Designing a minibinder against a rhodanese-like domain-containing protein

The target was a rhodanese-like domain-containing protein from Saprospirales.

Target sequence: MANKAEQCPVSRWQLLKGLLNNLSPEAFRQVIATQPGITVIDVRTAEEFAANHIDGAINIDYLALDFLDCIEKLDPQRTYLVYCRSGRRSVRAATLMRNGGFKAVYHLDGGYANWDGEIPLSS

Starting binder: MEKIKEAVFKVLGPSEENEKIAEEIKKRIETKGGPYADPFEEEFAEELKDLADYLKDKGLSDEEKVKHLKHLFDTFERFMRAFLAAQ

A model of the two together, with the target as the first chain:
Amino acid sequence: MANKAEQCPVSRWQLLKGLLNNLSPEAFRQVIATQPGITVIDVRTAEEFAANHIDGAINIDYLALDFLDCIEKLDPQRTYLVYCRSGRRSVRAATLMRNGGFKAVYHLDGGYANWDGEIPLSS
Amino acid sequence: MEKIKEAVFKVLGPSEENEKIAEEIKKRIETKGGPYADPFEEEFAEELKDLADYLKDKGLSDEEKVKHLKHLFDTFERFMRAFLAAQ
Repeated sequence: MANKAEQCPVSRWQLLKGLLNNLSPEAFRQVIATQPGITVIDVRTAEEFAANHIDGAINIDYLALDFLDCIEKLDPQRTYLVYCRSGRRSVRAATLMRNGGFKAVYHLDGGYANWDGEIPLSS
Repeated sequence: MEKIKEAVFKVLGPSEENEKIAEEIKKRIETKGGPYADPFEEEFAEELKDLADYLKDKGLSDEEKVKHLKHLFDTFERFMRAFLAAQ
């Protein structure tokens, strides 16, 4: 990762997400479909979550005052899939979780905006 | 660079007190961000724009908005520390 950062001004996005386990939308769907009990965390706002979200996801709003408290209550030994709208909030959330001792954290590359909507609406 | 100041003003409004908040945020990012201070400043300025939208139309007092901004920055400092530790 350091090689690209050293040759030109640091690309803020590529560098900030470079140490994470990034999943394409296809890989994200595959993990959800094949691993019962996996926890999907939507770190978007409560309003974004209420409008639509990945079926079965839980909402832990990154911008809310209790964000860190909510993350600290999670079992760090479980595997988590984390997403937001564009990937920016989820990169930061995943970085914090990884540093906080979480065993396996993956984030949705490109965020919910690139999700394609293949999962049917629950209602 | 004025990105942090402009973004703080979007959340809190322009004032000398809020300019001091922006300068403190910028100083702490520059001090703690190491070789990544510029991308951290750009990223946090974008987070503040998201916060401004998040707080819009919620009827919050100035004190409540400052509380949210300071909380978001504390979270961002933890992110910077986590990111740098992984380098």

Every structure and outcome here was computed, and no binding was measured.

Round 1. We began in the binder's fourth helix with Thr75Phe + Phe83Leu. Thr75 touched the target's Tyr62, and Phe83 lay against its Leu15 and Leu16. The pair was predicted to bind more weakly. Phe75 added the target's Phe67, Leu68 and Leu96, but Leu83 left Leu15 for Trp13 and Leu20, and the binder's Phe40 lost Leu16. Disturbing that leucine patch may have outweighed the gains.

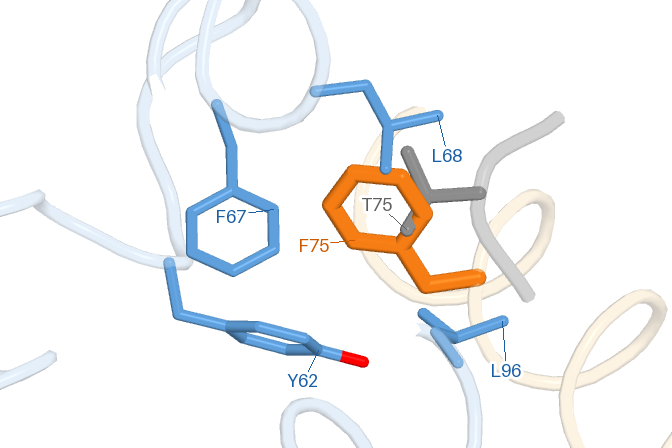
Thr75Phe near the target's Tyr62, Phe67, Leu68 and Leu96, with the old side chain gray, the new one orange and target residues blue. Here and below, any dashes link polar atoms that lie close in one sampled model; the text goes by what most predictions agree on, which may be fewer bonds.

Round 2. Next came Phe40Tyr + Glu46Thr + His71Phe. In the third helix, Phe40 touched the target's Leu16 and Glu46 had no steady partner; in the fourth, His71 met Leu65 and hydrogen-bonded to its backbone. This variant underperformed in silico. Tyr40 traded Leu16 for Trp13, Thr46 grazed Arg88, and Phe71 kept Leu65 without the hydrogen bond. Either loss could have mattered.

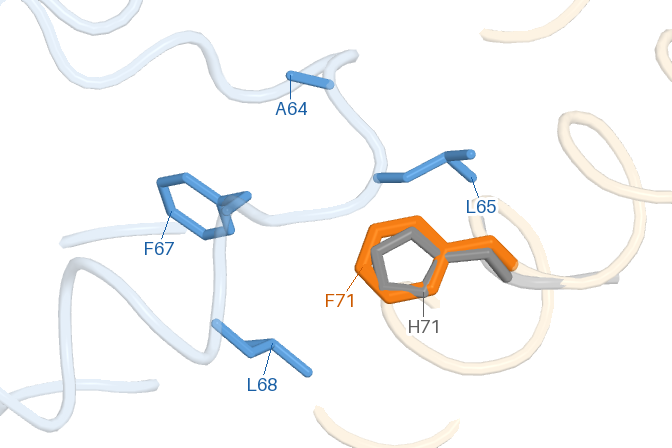
His71Phe beside the target's Ala64, Leu65, Phe67 and Leu68.

Round 3. Lys67Phe + Thr75Leu + Phe83Met changed fourth-helix residues facing the target's Leu65, Tyr62 and the Leu15 and Leu16 patch, respectively. Together they were predicted to be harmless. The new phenylalanine kept Leu65, Leu75 added Leu68, and Met83 exchanged Leu15 for Trp13 and Lys17. Gains and losses perhaps cancelled, and the starting design remained the template.

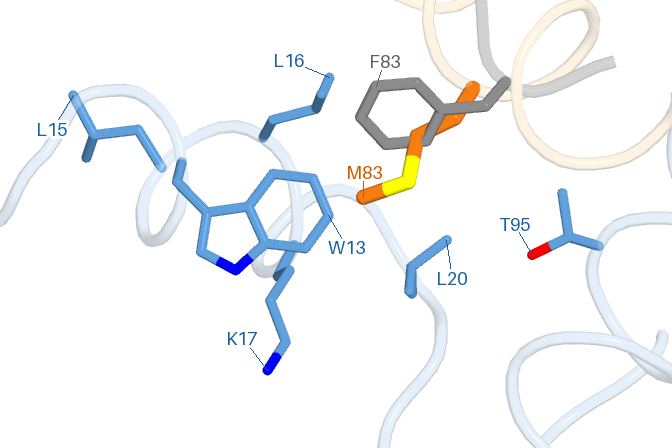
Phe83Met with the target's Trp13, Leu15, Leu16 and Lys17.

Round 4. In Tyr54Phe + Ala82Tyr + Phe83Ile, the third helix's Tyr54 had touched the target's Thr45 and Leu63 and hydrogen-bonded to Asp61. Ala82, in the fourth helix, met Asn99, and Phe83 covered the leucine patch. Predicted binding was far weaker. The binder shifted, Tyr82 added Thr95, and Ile83 held only Leu16. Phe54 lacked the hydroxyl for Asp61, one plausible cause among these edits.

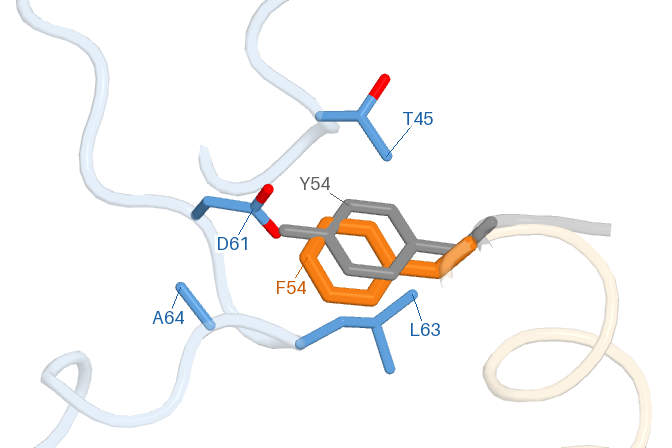
Tyr54Phe near the target's Thr45, Asp61, Leu63 and Ala64.

Round 5. Pro39Leu replaced a third-helix proline that rested against the target's Arg12. The edit was predicted to be helpful and gave us a new template. Leu39 kept Arg12 and reached Leu15 and Leu16, while the binder's Glu43 gained a salt bridge to Arg12. The longer hydrophobic side chain probably covered leucine surface that proline could not reach.

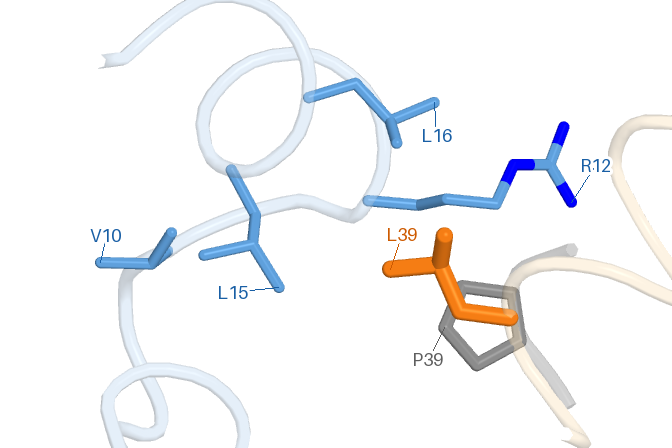
Pro39Leu beside the target's Arg12, Leu15 and Leu16.

Round 6. Lys67Arg + Ala82Leu + Ala86Glu ran along the fourth helix, where the old residues touched the target's Leu65 and Asn99 and skimmed Leu19, respectively. The set was predicted to be very harmful. Leu82 added Thr95 and Leu96, but Arg67 and Glu86 made only faint contact. The binder's Phe79 lost Leu96 and Tyr54 lost its hydrogen bond to Asp61, so added bulk may have unsettled existing contacts.

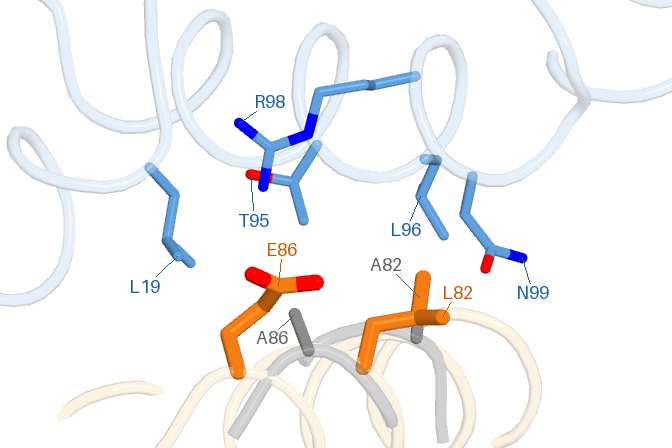
Ala82Leu + Ala86Glu near the target's Leu19, Thr95, Leu96, Arg98 and Asn99.

Round 7. Tyr36His + Leu72Phe altered a loop tyrosine lying on the target's Leu15 and a fourth-helix leucine touching Leu63. The variant was predicted to bind more weakly. His36 hardly reached Leu15. Phe72 added Tyr62, yet the binder's Glu47 lost its hydrogen bond to that tyrosine. Poorer hydrophobic cover or crowding could have been responsible.

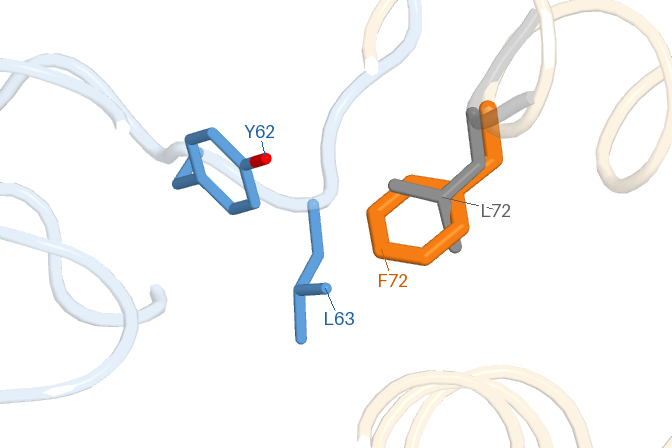
Leu72Phe against the target's Tyr62 and Leu63.

Round 8. We returned to the fourth helix with His71Asn + Phe83Trp. His71 hydrogen-bonded to the backbone of the target's Leu65, and Phe83 sat on Leu15 and Leu16. The pair outperformed the template in silico and replaced it. Asn71 kept Leu65 without the hydrogen bond. Trp83 retained both leucines and hydrogen-bonded to the Leu16 backbone. An indole can offer both a broad face and a donor, though neither edit was tested alone.

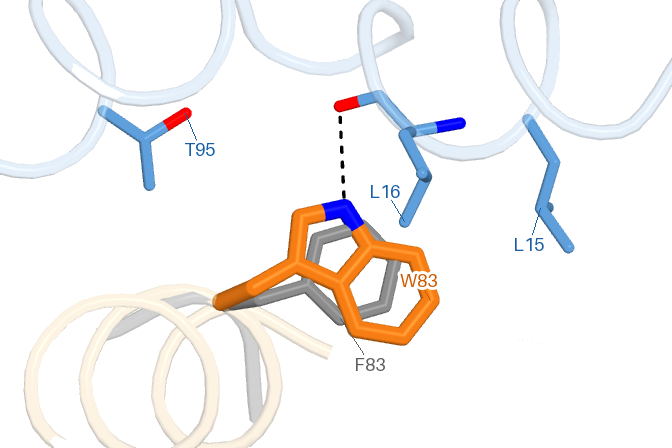
Phe83Trp with the target's Leu15, Leu16 and Thr95.

Round 9. Leu39Tyr + Glu43Arg + Tyr54Gln all fell in the third helix. Leu39 touched the target's Arg12 and Leu16, Glu43 formed salt bridges with Arg12 and Arg92, and Tyr54 engaged Thr45, Asp61 and Leu63. The variant underperformed badly in silico. It could not be placed reliably on the target, so no new contacts could be read, although charge repulsion was a reasonable suspect.

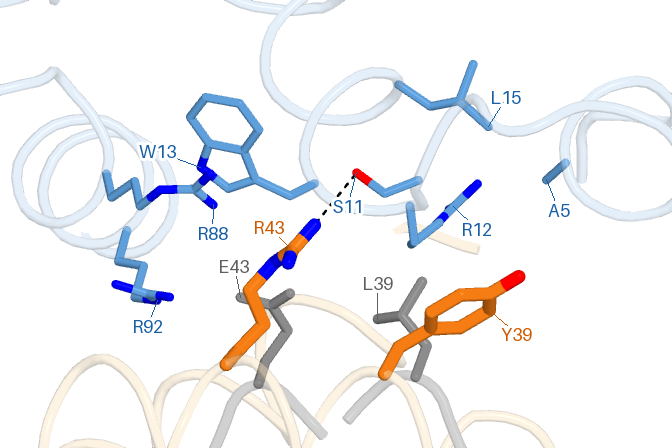
Glu43Arg + Leu39Tyr near the target's Arg12, Trp13, Leu15, Arg88 and Arg92.

Round 10. Glu43Arg alone changed the glutamate paired with the target's Arg12 and Arg92. It was predicted to be harmful, though less so than the previous combination. Arg43 still touched Leu16, but lost the salt bridges and stood close to Arg88. A positive charge apparently suited this arginine-rich surface poorly.

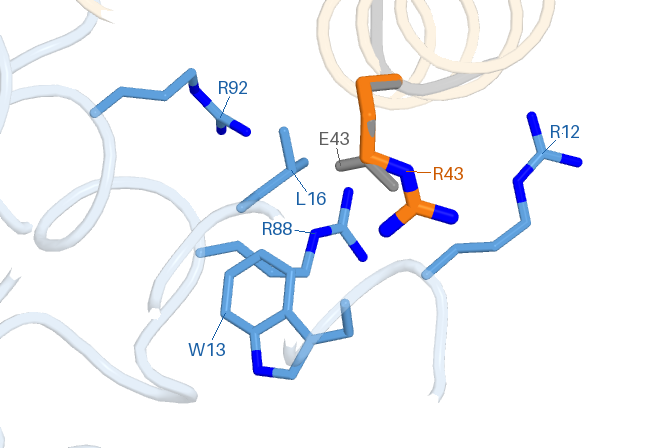
Glu43Arg among the target's Arg12, Leu16, Arg88 and Arg92.

Round 11. Tyr54Lys replaced the ring that touched the target's Thr45 and Leu63 and hydrogen-bonded to Asp61. Predicted binding was about the same, and the template stayed. Lys54 formed a salt bridge with Asp61 and kept Leu63. Its charged tip and long aliphatic stem seemed to substitute for tyrosine's hydroxyl and ring.

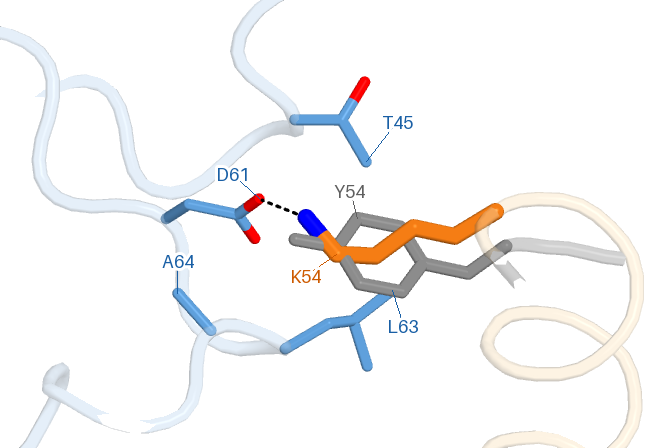
Tyr54Lys near the target's Thr45, Asp61 and Leu63.

Round 12. Glu43Ile + Ala82Pro changed the partner of the target's Arg12 and Arg92, and the alanine beside its Asn99. This pair was predicted to bind much more weakly. Ile43 only brushed Arg92, Pro82 kept Asn99, and the binder's Leu72 lost Tyr62 and Leu63. The missing charge probably hurt, and proline may also have distorted the fourth helix.

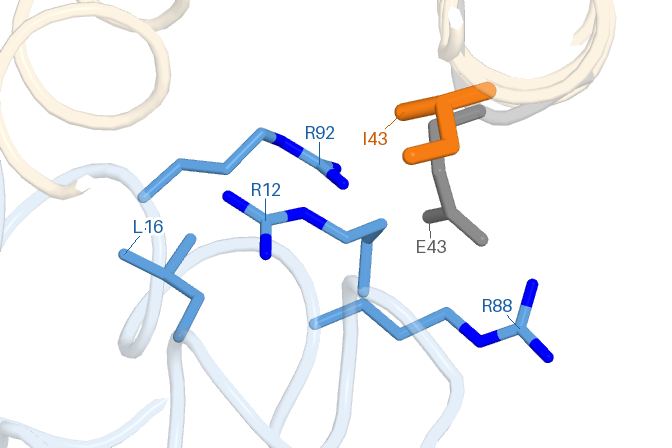
Glu43Ile with the target's Arg12, Leu16, Arg88 and Arg92.

Round 13. Tyr54Val revisited the residue facing the target's Thr45, Asp61 and Leu63. The edit was predicted to be very harmful. Val54 touched Thr45 and Glu48 but neither Asp61 nor Leu63, and the binder moved, loosening its third helix from Arg12 and Leu16. Unlike tyrosine and lysine, valine was short and nonpolar, and presumably could not anchor this end.

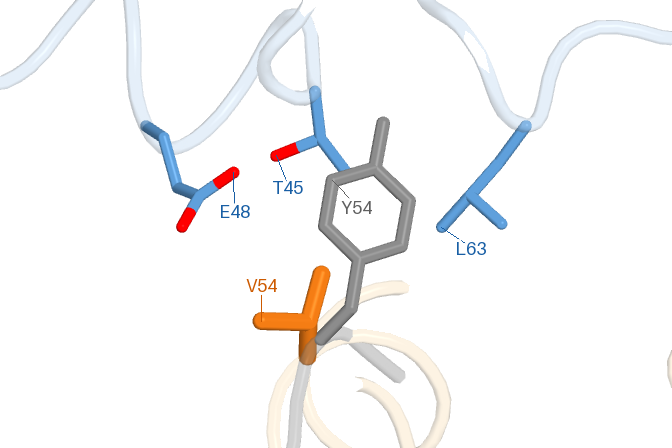
Tyr54Val near the target's Thr45, Glu48 and Leu63, with the old binder laid onto the new pose.

Round 14. His68Tyr changed a fourth-helix residue resting on the target's Leu65. It was predicted to be harmless, and we kept the template. Tyr68 met the same leucine and nothing more, suggesting that either ring would serve.

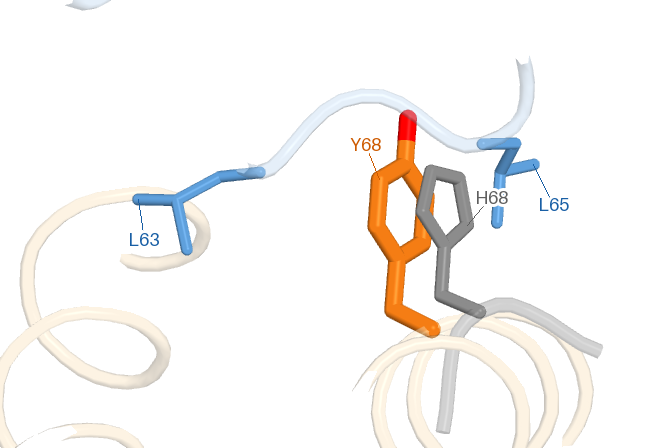
His68Tyr beside the target's Leu63 and Leu65.

Round 15. In Leu51Thr + Phe76Val, both old residues made only light contact, the third helix's Leu51 with the target's Leu63 and the fourth's Phe76 with Arg92. Predicted binding fell sharply, and no trustworthy complex emerged. Such slight contacts did not explain this; the smaller, beta-branched residues may have weakened the binder's own fold.

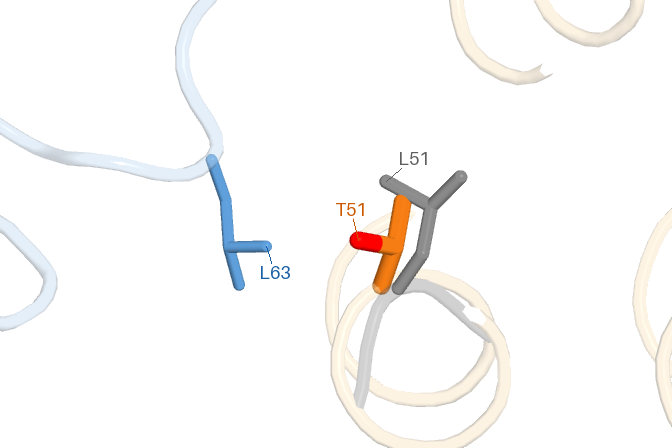
Leu51Thr near the target's Leu63, with the variant laid onto the earlier design's pose.

Round 16. Then came Glu47Asp + Asp50Gln + Ala82Gln. In the binder's third helix, Glu47 hydrogen-bonded to the target's Tyr62 and paired with Arg92, while Asp50 grazed Leu63; Ala82 met Asn99. The variant matched the template in silico and was not kept. Asp47 preserved both polar interactions, Gln50 hydrogen-bonded to Arg89, and Gln82 added Leu96 and a backbone hydrogen bond with Asn99. The contacts did not reveal why these additions brought no gain.

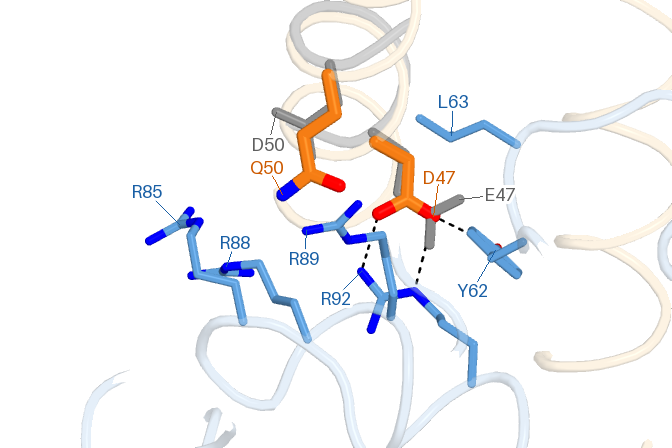
Glu47Asp + Asp50Gln near the target's Tyr62, Leu63, Arg88, Arg89 and Arg92.

Round 17. Glu47Asp + Tyr54Lys + Asp74Tyr changed the partner of the target's Tyr62 and Arg92, the partner of its Asp61, and a fourth-helix aspartate skimming Leu68. The variant was predicted to bind more tightly and became the template. Asp47 added a salt bridge to Arg88, Lys54 paired with Asp61, and Tyr74 settled against Leu68. A ring probably suited that leucine better than a carboxylate, but Asp74Tyr was never isolated, so the credit belonged to the combination.

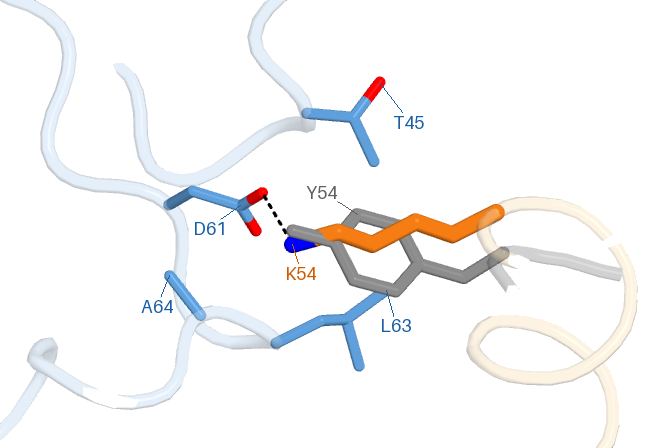
Tyr54Lys with the target's Thr45, Asp61, Leu63 and Ala64.

That design was the best overall, carrying Pro39Leu + Glu47Asp + Tyr54Lys + His71Asn + Asp74Tyr + Phe83Trp. It was predicted to bind far more tightly than the start, with a confidently modelled interface.

Final binder: MEKIKEAVFKVLGPSEENEKIAEEIKKRIETKGGPYADLFEEEFAEDLKDLADKLKDKGLSDEEKVKHLKNLFYTFERFMRAWLAAQ

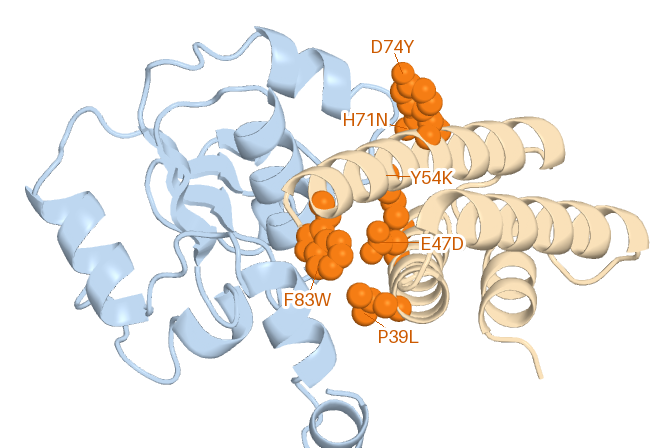
The final complex, with the target pale blue, the binder pale orange and side chains that differ from the start as orange spheres.

So what did this target want? The predictions favored hydrophobic cover for its Leu15 and Leu16, supplied by the binder's Tyr36, Leu39 and Trp83. They favored acidic side chains, notably at binder positions 43 and 47, facing its Arg12, Arg88 and Arg92. Position 54 did best with a long side chain, tyrosine or lysine, that touched the target's Leu63 and offered a polar tip to Asp61. The binder's Leu72, Tyr74, Thr75 and Phe79 completed the fit against the target's Tyr62, Leu63, Leu68 and Leu96.

The predictions argued against a positive charge at binder position 43 and a short nonpolar residue at 54. With less certainty, since the edits came in groups, they disfavored shrinking Leu51 and Phe76, and placing isoleucine at 43 or proline or bulky hydrophobic residues at 82.